Q: One glutamate on a helix of the bacterial nitrogen regulatory protein P-II meets both chains of this antibody Fv. What surrounds it?

The target sequence: MKLVIFVLNKEEYLNEVLEAFVELGISGATVIDSVGMGRILAHDIPIFAGFRNLLQESRPGNKTILTAVEDDKVELILQTLERMIGSFDEPGNGIFMSLPLDLVKGIHQF

The starting antibody: VH: QVQLQQSGPRLVRPSQTLSLTCAISGDSVSTSGVLWSWIRQSPSRGLEWLGRTYYFGSWNNEYAVSVKSRITVNPDTSRNQFTLQLNSVTPEDTALYYCARSGDDGQRFIFAYWGQGTLVTVSS VL: QSALTQPASVSGSPGQSITISCTGTSSMERRLVFVTWYQQHPDKAPKVLLYYADWRPSGVSSRFSGSKSGNTASLTISGLQAEDQADYHCSSFANIKEIVFGGGTKLTVL

Co-folded model of the target and the binder:
Amino acid sequence: MKLVIFVLNKEEYLNEVLEAFVELGISGATVIDSVGMGRILAHDIPIFAGFRNLLQESRPGNKTILTAVEDDKVELILQTLERMIGSFDEPGNGIFMSLPLDLVKGIHQF
Amino acid sequence: QVQLQQSGPRLVRPSQTLSLTCAISGDSVSTSGVLWSWIRQSPSRGLEWLGRTYYFGSWNNEYAVSVKSRITVNPDTSRNQFTLQLNSVTPEDTALYYCARSGDDGQRFIFAYWGQGTLVTVSS
Amino acid sequence: QSALTQPASVSGSPGQSITISCTGTSSMERRLVFVTWYQQHPDKAPKVLLYYADWRPSGVSSRFSGSKSGNTASLTISGLQAEDQADYHCSSFANIKEIVFGGGTKLTVL
């Protein structure tokens, strides 16, 4: 099994991404509210304190999605997400990562 | 092999209830995550998904907006079947009715197994 | 009108390639990644031909291929044969709870 970690910058697509996961047979996912380092640096760097009102808006975050999947689903998920929201190689579309899992408990299959 | 066998009347009068049954072999109607749908086909509208029942944690039902006020889809675990009831039918409900199964490995919108079809005519 | 639009009919001669389109409303664009194509011969139930826009189940001829571009999914049949004469249906979902079919396309082999 692999852990898929996916950072979704286009948060408006979250519901469609979760619909896609259901269609692909993914048994569950955890969604975490997150913010990237570049956003933190732009907001919190003291040299830009005078810019805060111009930069001050909703703290546009992103979503980080965690899901444990069978190895053969990793490419299917990546292909599906890129067809829906654009390539992860393009700036601003987010990050997709996977790594092997040594131990998994709590997964329920259909 | 999963097989779906339909039964029910072929003629229904306007304002009555259309009732059809789909018997399942090679699977259980209560298999977790497997979805059991009714789909109809007419020359004027083509294929039209009507609704479904499925078990996941509990029994769930989902119905097409166009028929939601008139439709019921029920499982029958003791007979391993599921039913369609469509109330207050009109001649526009004349169609070939199919039951279908989805939900293999997710795939909730892929209908790989179909019943044989039942042509239902609504007329006086 | 369905949210998925197909031509009512298409024709071709044996050995030719033909394409059947399935055009969604703008809200359907990302969901067309999940388009399923069905082949239906007279007096038979529909049979899955392609799913996920371009995935071919085992047992389906490689003459059948699919694509998706923008809000249009396409089924291409190469090397057209007499037994390809049938109705062809596209489907996807409008939301996680509701499935949509196109109006269907009658293919005539001349």

A: That is E23, lying between CDR-H3 and the aromatic residues L:F34 and L:Y52. H: and L: mark the heavy and light chains, target residues have no prefix, and numbering is sequential along each chain. All structures and binding outcomes here are predicted from modeled interfaces, not measured.

Q: Say we engineer G to Y at position H:106, where the CDR-H3 glycine grazes V22, E23 and G25. Predicted gain, loss, or no real change?

A: A large loss. No reliable pose emerges, perhaps because the loop needs glycine's compactness or flexibility.

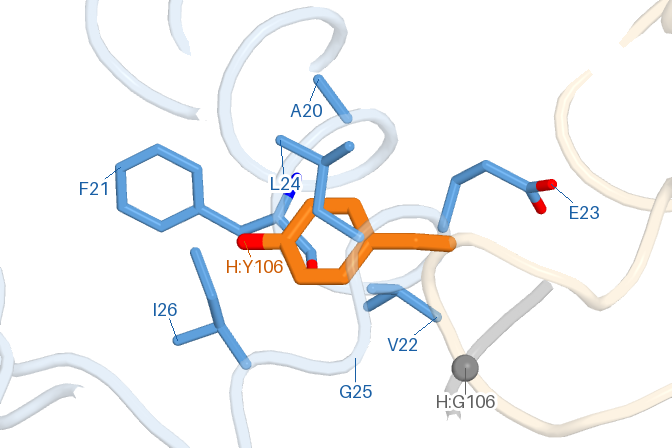
G to Y at position H:106 is overlaid on the earlier pose beside A20 through I26, with the old residue gray, the new orange and the target blue. Here and below, any dashes link polar atoms that lie close in one sampled model; a bond that most other predictions lack is treated as absent in the text.

Q: In CDR-H1, H:S32 has no lasting contact. With S to F at position H:32, is the antibody expected to bind less well?

A: No, about as well, so the parent sequence, the best so far, stays. The ring meets F110 and L:V33 reaches T80, apparently to little benefit.

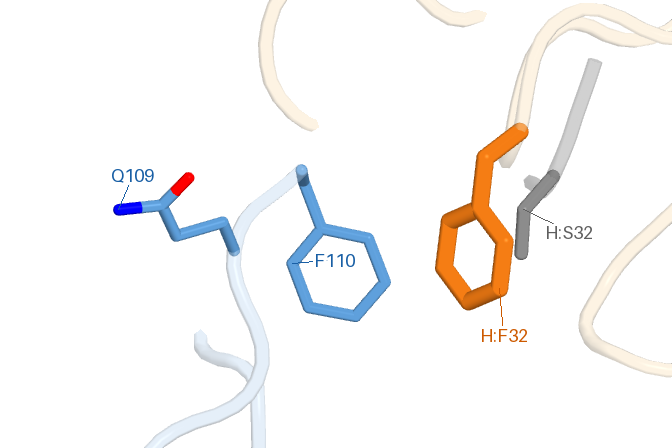
S to F at position H:32 is shown with Q109 and F110.

Q: H:R108 rests against V22, and its backbone hydrogen-bonds to E23. Does R to L at position H:108 retain less predicted affinity?

A: Yes, far less. The pose becomes uncertain, suggesting that a hydrophobic side chain alone cannot replace arginine.

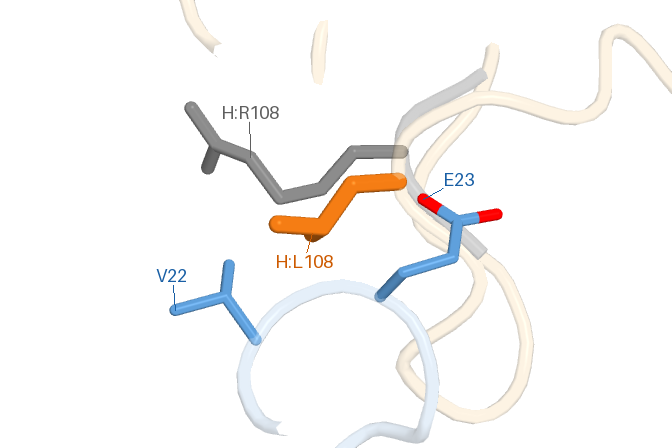
R to L at position H:108 is overlaid on the earlier pose near V22 and E23.

Q: Gain, loss or no change from R to H at position H:108, beside the same V22 and E23?

A: A large predicted loss, again without a dependable pose. Histidine, like leucine, may lack the necessary reach or steady positive charge.

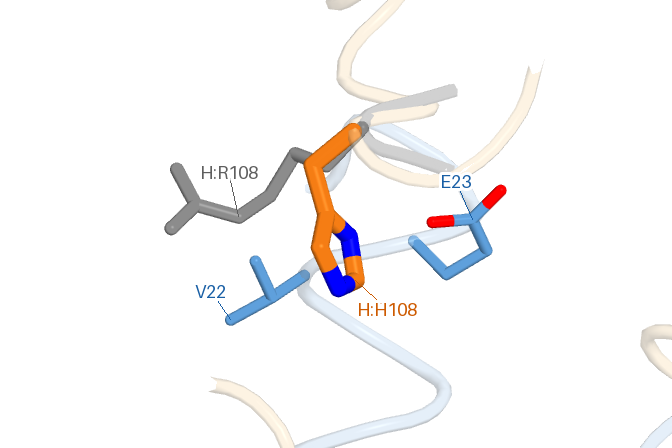
R to H at position H:108 is overlaid on the earlier pose near V22 and E23.

Q: H:Q107 and H:F109 both bond to E23 through their backbones, and the ring also leans on it. How would Q to R at position H:107 with F to N at position H:109 change engagement?

A: Modeled engagement is about unchanged, so neither is kept. Asparagine touches and hydrogen-bonds to E23, which the new arginine only brushes. Losing the H:D105 salt bridge to K73 and the H:R108 bond to E23 may offset any benefit.

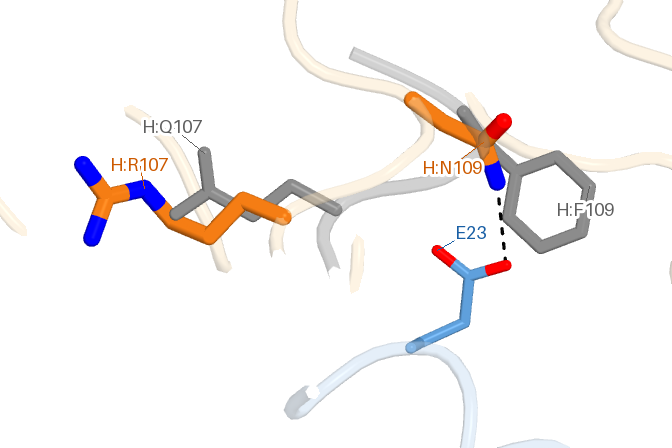
Q to R at position H:107 and F to N at position H:109 appear with E23.

Q: In CDR-L2, L:W55 lies against L76. Up, down, or flat: predicted binding after W to I at position L:55?

A: Up, and this becomes the parent sequence. Isoleucine makes no persistent target contact, so the contacts leave the gain unexplained.

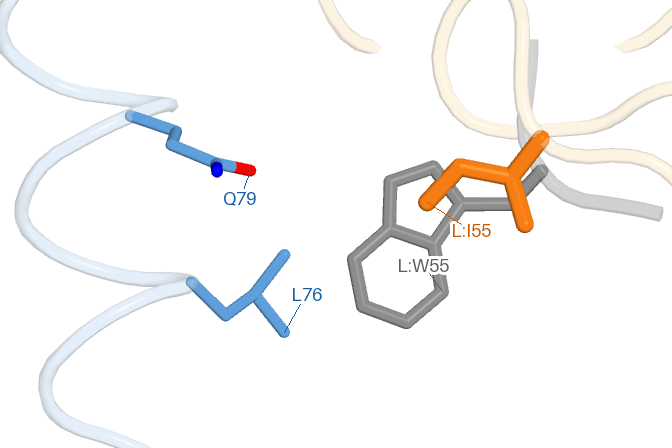
W to I at position L:55 is shown with L76 and Q79.

Q: Say we engineer V to Y at position L:33, where the CDR-L1 valine nestles against R83 and M84. Gain, loss, or no real change?

A: A large predicted loss. No convincing pose remains, and the ring is probably too big for that spot on the helix.

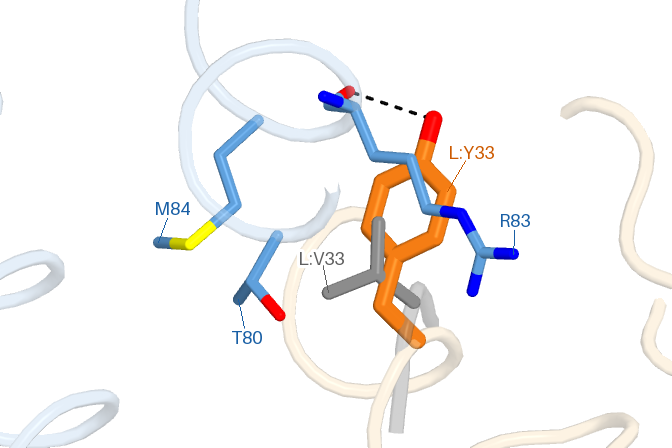
V to Y at position L:33 is shown with T80, R83 and M84.

Q: H:G103 has no stable contact, while H:D105 pairs with K73. With G to L at position H:103 and D to S at position H:105, does the antibody bind less well?

A: Yes, less well in the prediction. Leucine finds no partner, serine meets F110 in place of the salt bridge, and H:Q107 loses its backbone bond to E23. The loop may shift, though this round cannot separate the substitutions.

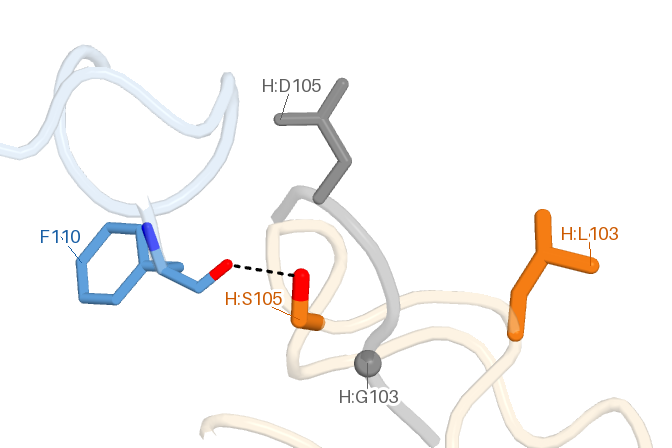
G to L at position H:103 and D to S at position H:105 appear with F110, the old binder overlaid on the new pose.

Q: H:F109 holds E23 with its ring and backbone. Does F to S at position H:109 retain less predicted affinity?

A: No, it holds more, and joins the parent sequence. Serine keeps the backbone bond and adds a side-chain hydrogen bond to E23. Backbone bonds also form from H:D105 to K73, H:G106 to G25 and H:R108 to E23, while the K73 salt bridge and the bonds from H:Q107 and L:Y52 to E23's backbone disappear. The small hydroxyl group plausibly lets the loop settle around the glutamate.

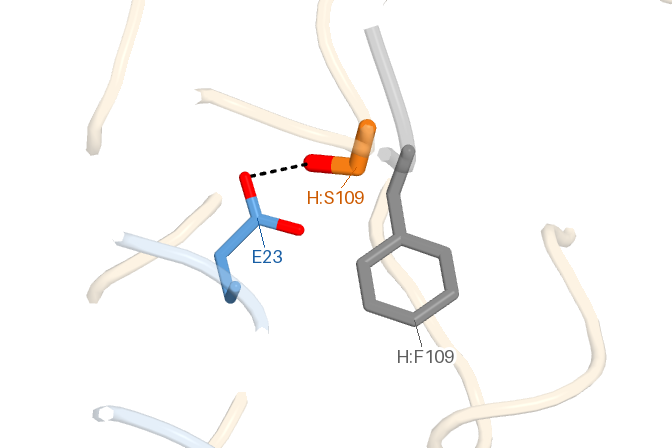
F to S at position H:109 is shown with E23.

Q: L:A53 only skims R83. Gain, loss or no change from A to W at position L:53?

A: No real predicted change, so alanine stays. Tryptophan lies against R83, but L:Y52 trades E23 for Q79 and T80, and H:D105 releases K73. These changes may cancel.

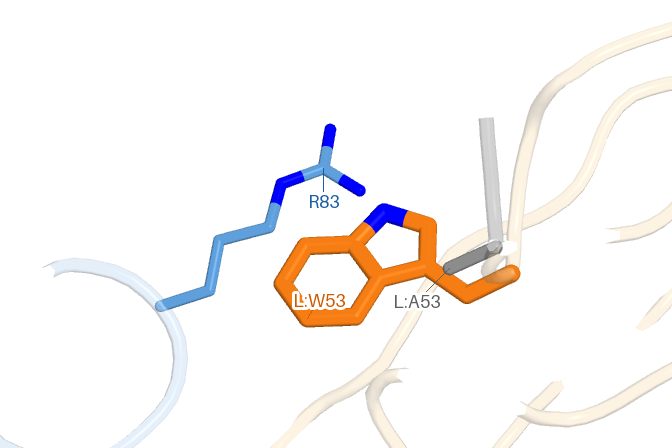
A to W at position L:53 is shown with R83.

Q: H:S109 bonds to E23 through both backbone and hydroxyl. How would S to I at position H:109 change engagement?

A: It greatly weakens modeled engagement, leaving no trustworthy pose. Isoleucine lacks the hydroxyl, but so does the tolerated phenylalanine, so branching next to the backbone may be the trouble.

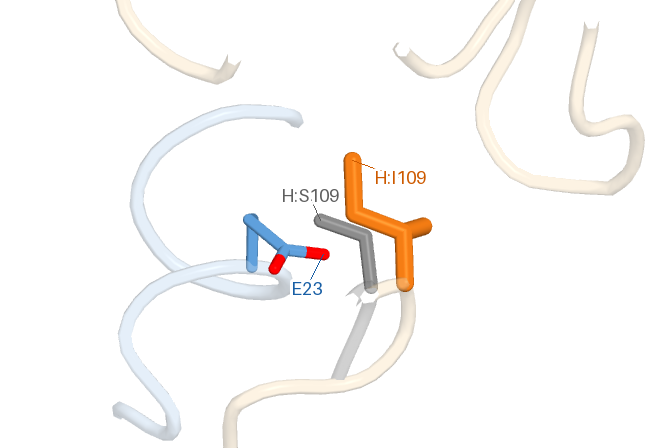
S to I at position H:109 is shown with E23.

Q: H:G106 now shares a backbone hydrogen bond with G25. Up, down, or flat: expected binding after G to T at position H:106?

A: Down. Threonine makes no regular contact, and the H:D105 bond to K73 goes too. Together with tyrosine, this suggests a loop shape that suits glycine.

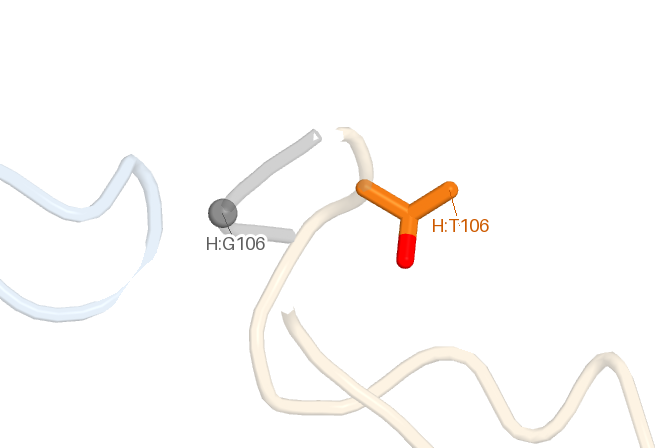
G to T at position H:106 appears with the old binder overlaid on the new pose and no target residue nearby.

Q: L:R30 touches Y13 and M84 and salt-bridges to E16, while H:S109 bonds to E23. Say we engineer R to M at position L:30 and S to R at position H:109. Gain, loss, or no real change?

A: A large predicted loss. Methionine keeps the packing but loses the salt bridge. The new arginine pairs with E23, yet H:G106 and H:R108 lose their bonds to the target backbone, and H:R108 leaves V22. Either substitution could be responsible.

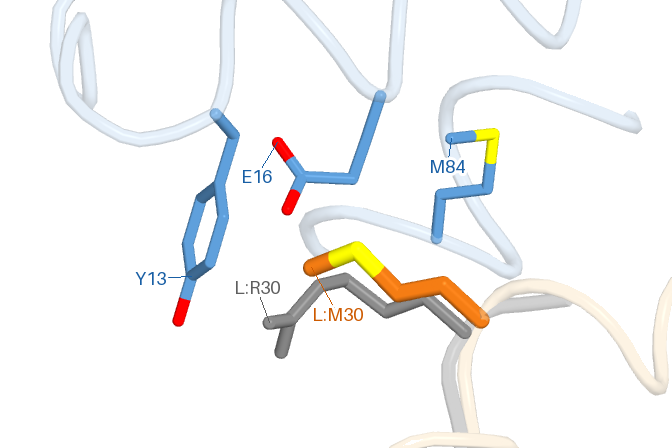
R to M at position L:30 is shown with Y13, E16 and M84.

Q: H:S32 now grazes Q109, and H:S109 still holds E23. With S to Q at position H:32 and S to K at position H:109, is the antibody predicted to bind less well?

A: Yes, far less well. Glutamine has no settled contact. Lysine salt-bridges to E23, but the same H:G106 and H:R108 contacts vanish. Although neither round isolates it, a long positive side chain here seems to displace the loop.

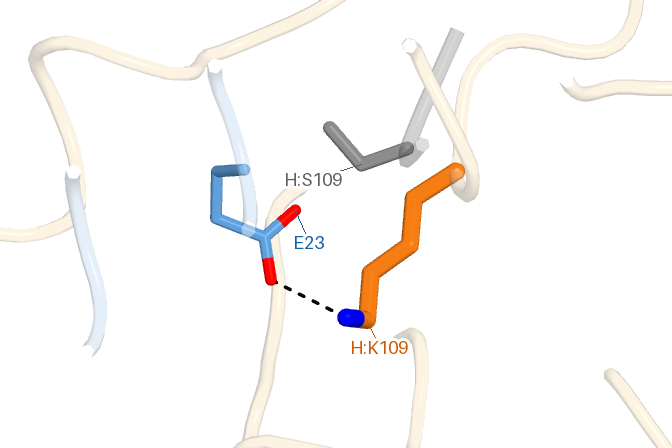
S to K at position H:109 is shown with E23.

Q: H:D105 reaches K73 through its backbone, and L:A53 brushes R83. Does D to S at position H:105 with A to L at position L:53 retain less computed affinity?

A: No, it holds more, and both enter the parent sequence. Serine keeps the backbone bond, leucine still only brushes R83, and L:Y52 regains its bond to E23's backbone. Aspartate's charge may be dispensable with its salt bridge already gone, but neither substitution can be credited alone.

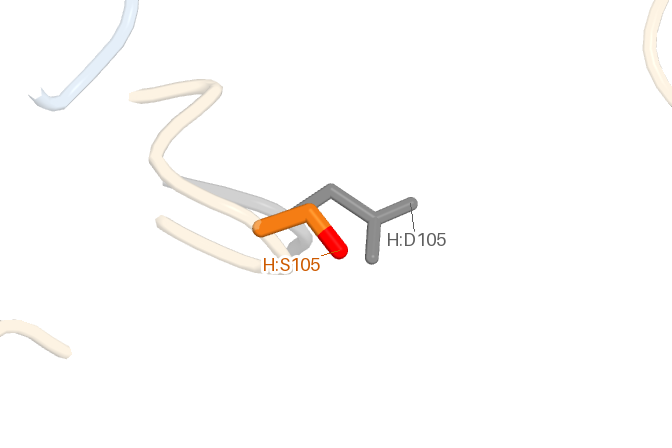
D to S at position H:105 is shown with no target residue close enough to draw.

Q: H:R108 lies against V22 and E23 and bonds to E23 through its backbone, while L:L53 skims R83. Gain, loss or no change from R to P at position H:108 with L to I at position L:53?

A: A predicted loss. Isoleucine meets R83 and proline touches E23, but the V22 contact and the backbone bonds from H:108 and H:109 to E23 are gone. Proline, rigid and lacking an amide hydrogen, is the likelier cause, though it is not isolated.

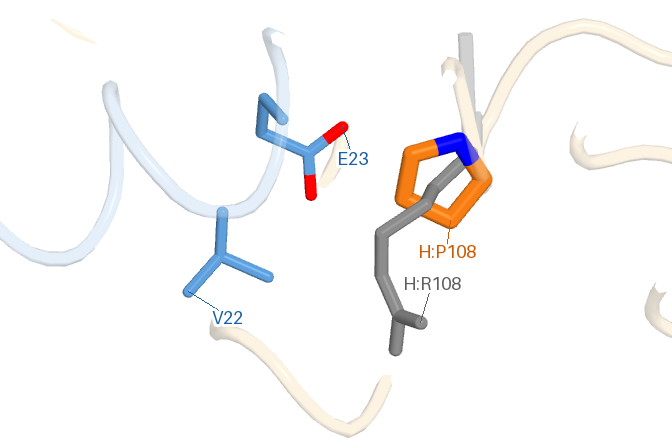
R to P at position H:108 is shown with V22 and E23.

Q: In CDR-L3, L:F93 rests on E19 and E23. How would F to H at position L:93 change engagement?

A: It leaves predicted engagement about unchanged, so phenylalanine stays. Histidine touches and hydrogen-bonds to E23 but gives up E19, apparently an even trade.

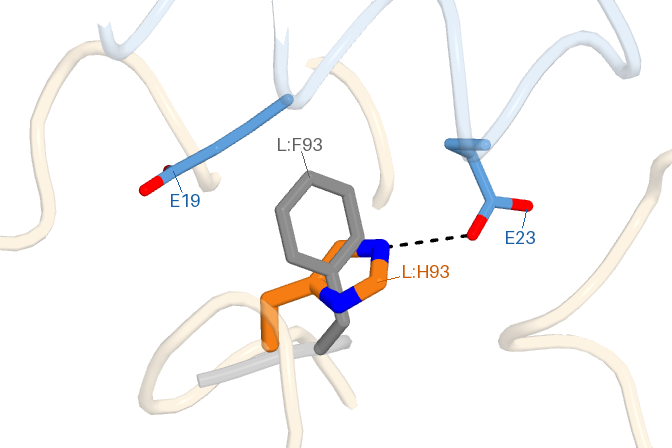
F to H at position L:93 is shown with E19 and E23.

Q: Which design comes out best overall?

A: The one carrying H:S105, H:S109, L:L53 and L:I55. It is predicted to bind far better than the start, with moderate confidence in its modeled interface.

Its sequence: VH: QVQLQQSGPRLVRPSQTLSLTCAISGDSVSTSGVLWSWIRQSPSRGLEWLGRTYYFGSWNNEYAVSVKSRITVNPDTSRNQFTLQLNSVTPEDTALYYCARSGDSGQRSIFAYWGQGTLVTVSS VL: QSALTQPASVSGSPGQSITISCTGTSSMERRLVFVTWYQQHPDKAPKVLLYYLDIRPSGVSSRFSGSKSGNTASLTISGLQAEDQADYHCSSFANIKEIVFGGGTKLTVL

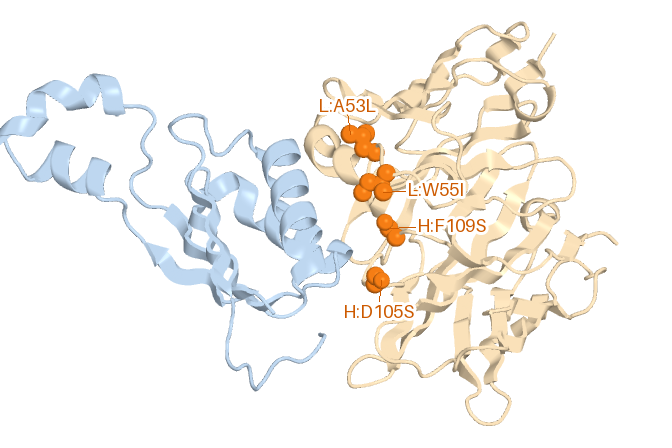
The final complex shows the target in pale blue and the antibody in pale orange, with side chains that differ from the start as orange spheres.

Q: What does this target want from a binder?

A: The predictions favor a CDR-H3 that hydrogen-bonds closely around E23, with flexible glycine at H:106, arginine at H:108 against V22, and small, polar serine at H:109. H:105 can hold K73 through its backbone without a charge.

In the modeled light chain, aromatic L:F34 and L:Y52 cover E23 and L24, and compact L:V33 fits against R83 and M84. Around them, L:R30, L:R31 and L:D54 pair with E16, E19 and R83 respectively, though no round isolates those charges. Isoleucine is preferred over tryptophan at L:55.

The predictions argue against bulk at H:106 or L:33, replacing H:R108, and isoleucine or probably long positive side chains at H:109. A salt bridge to E23 appears to be a poor exchange for the loop's backbone hydrogen bonds.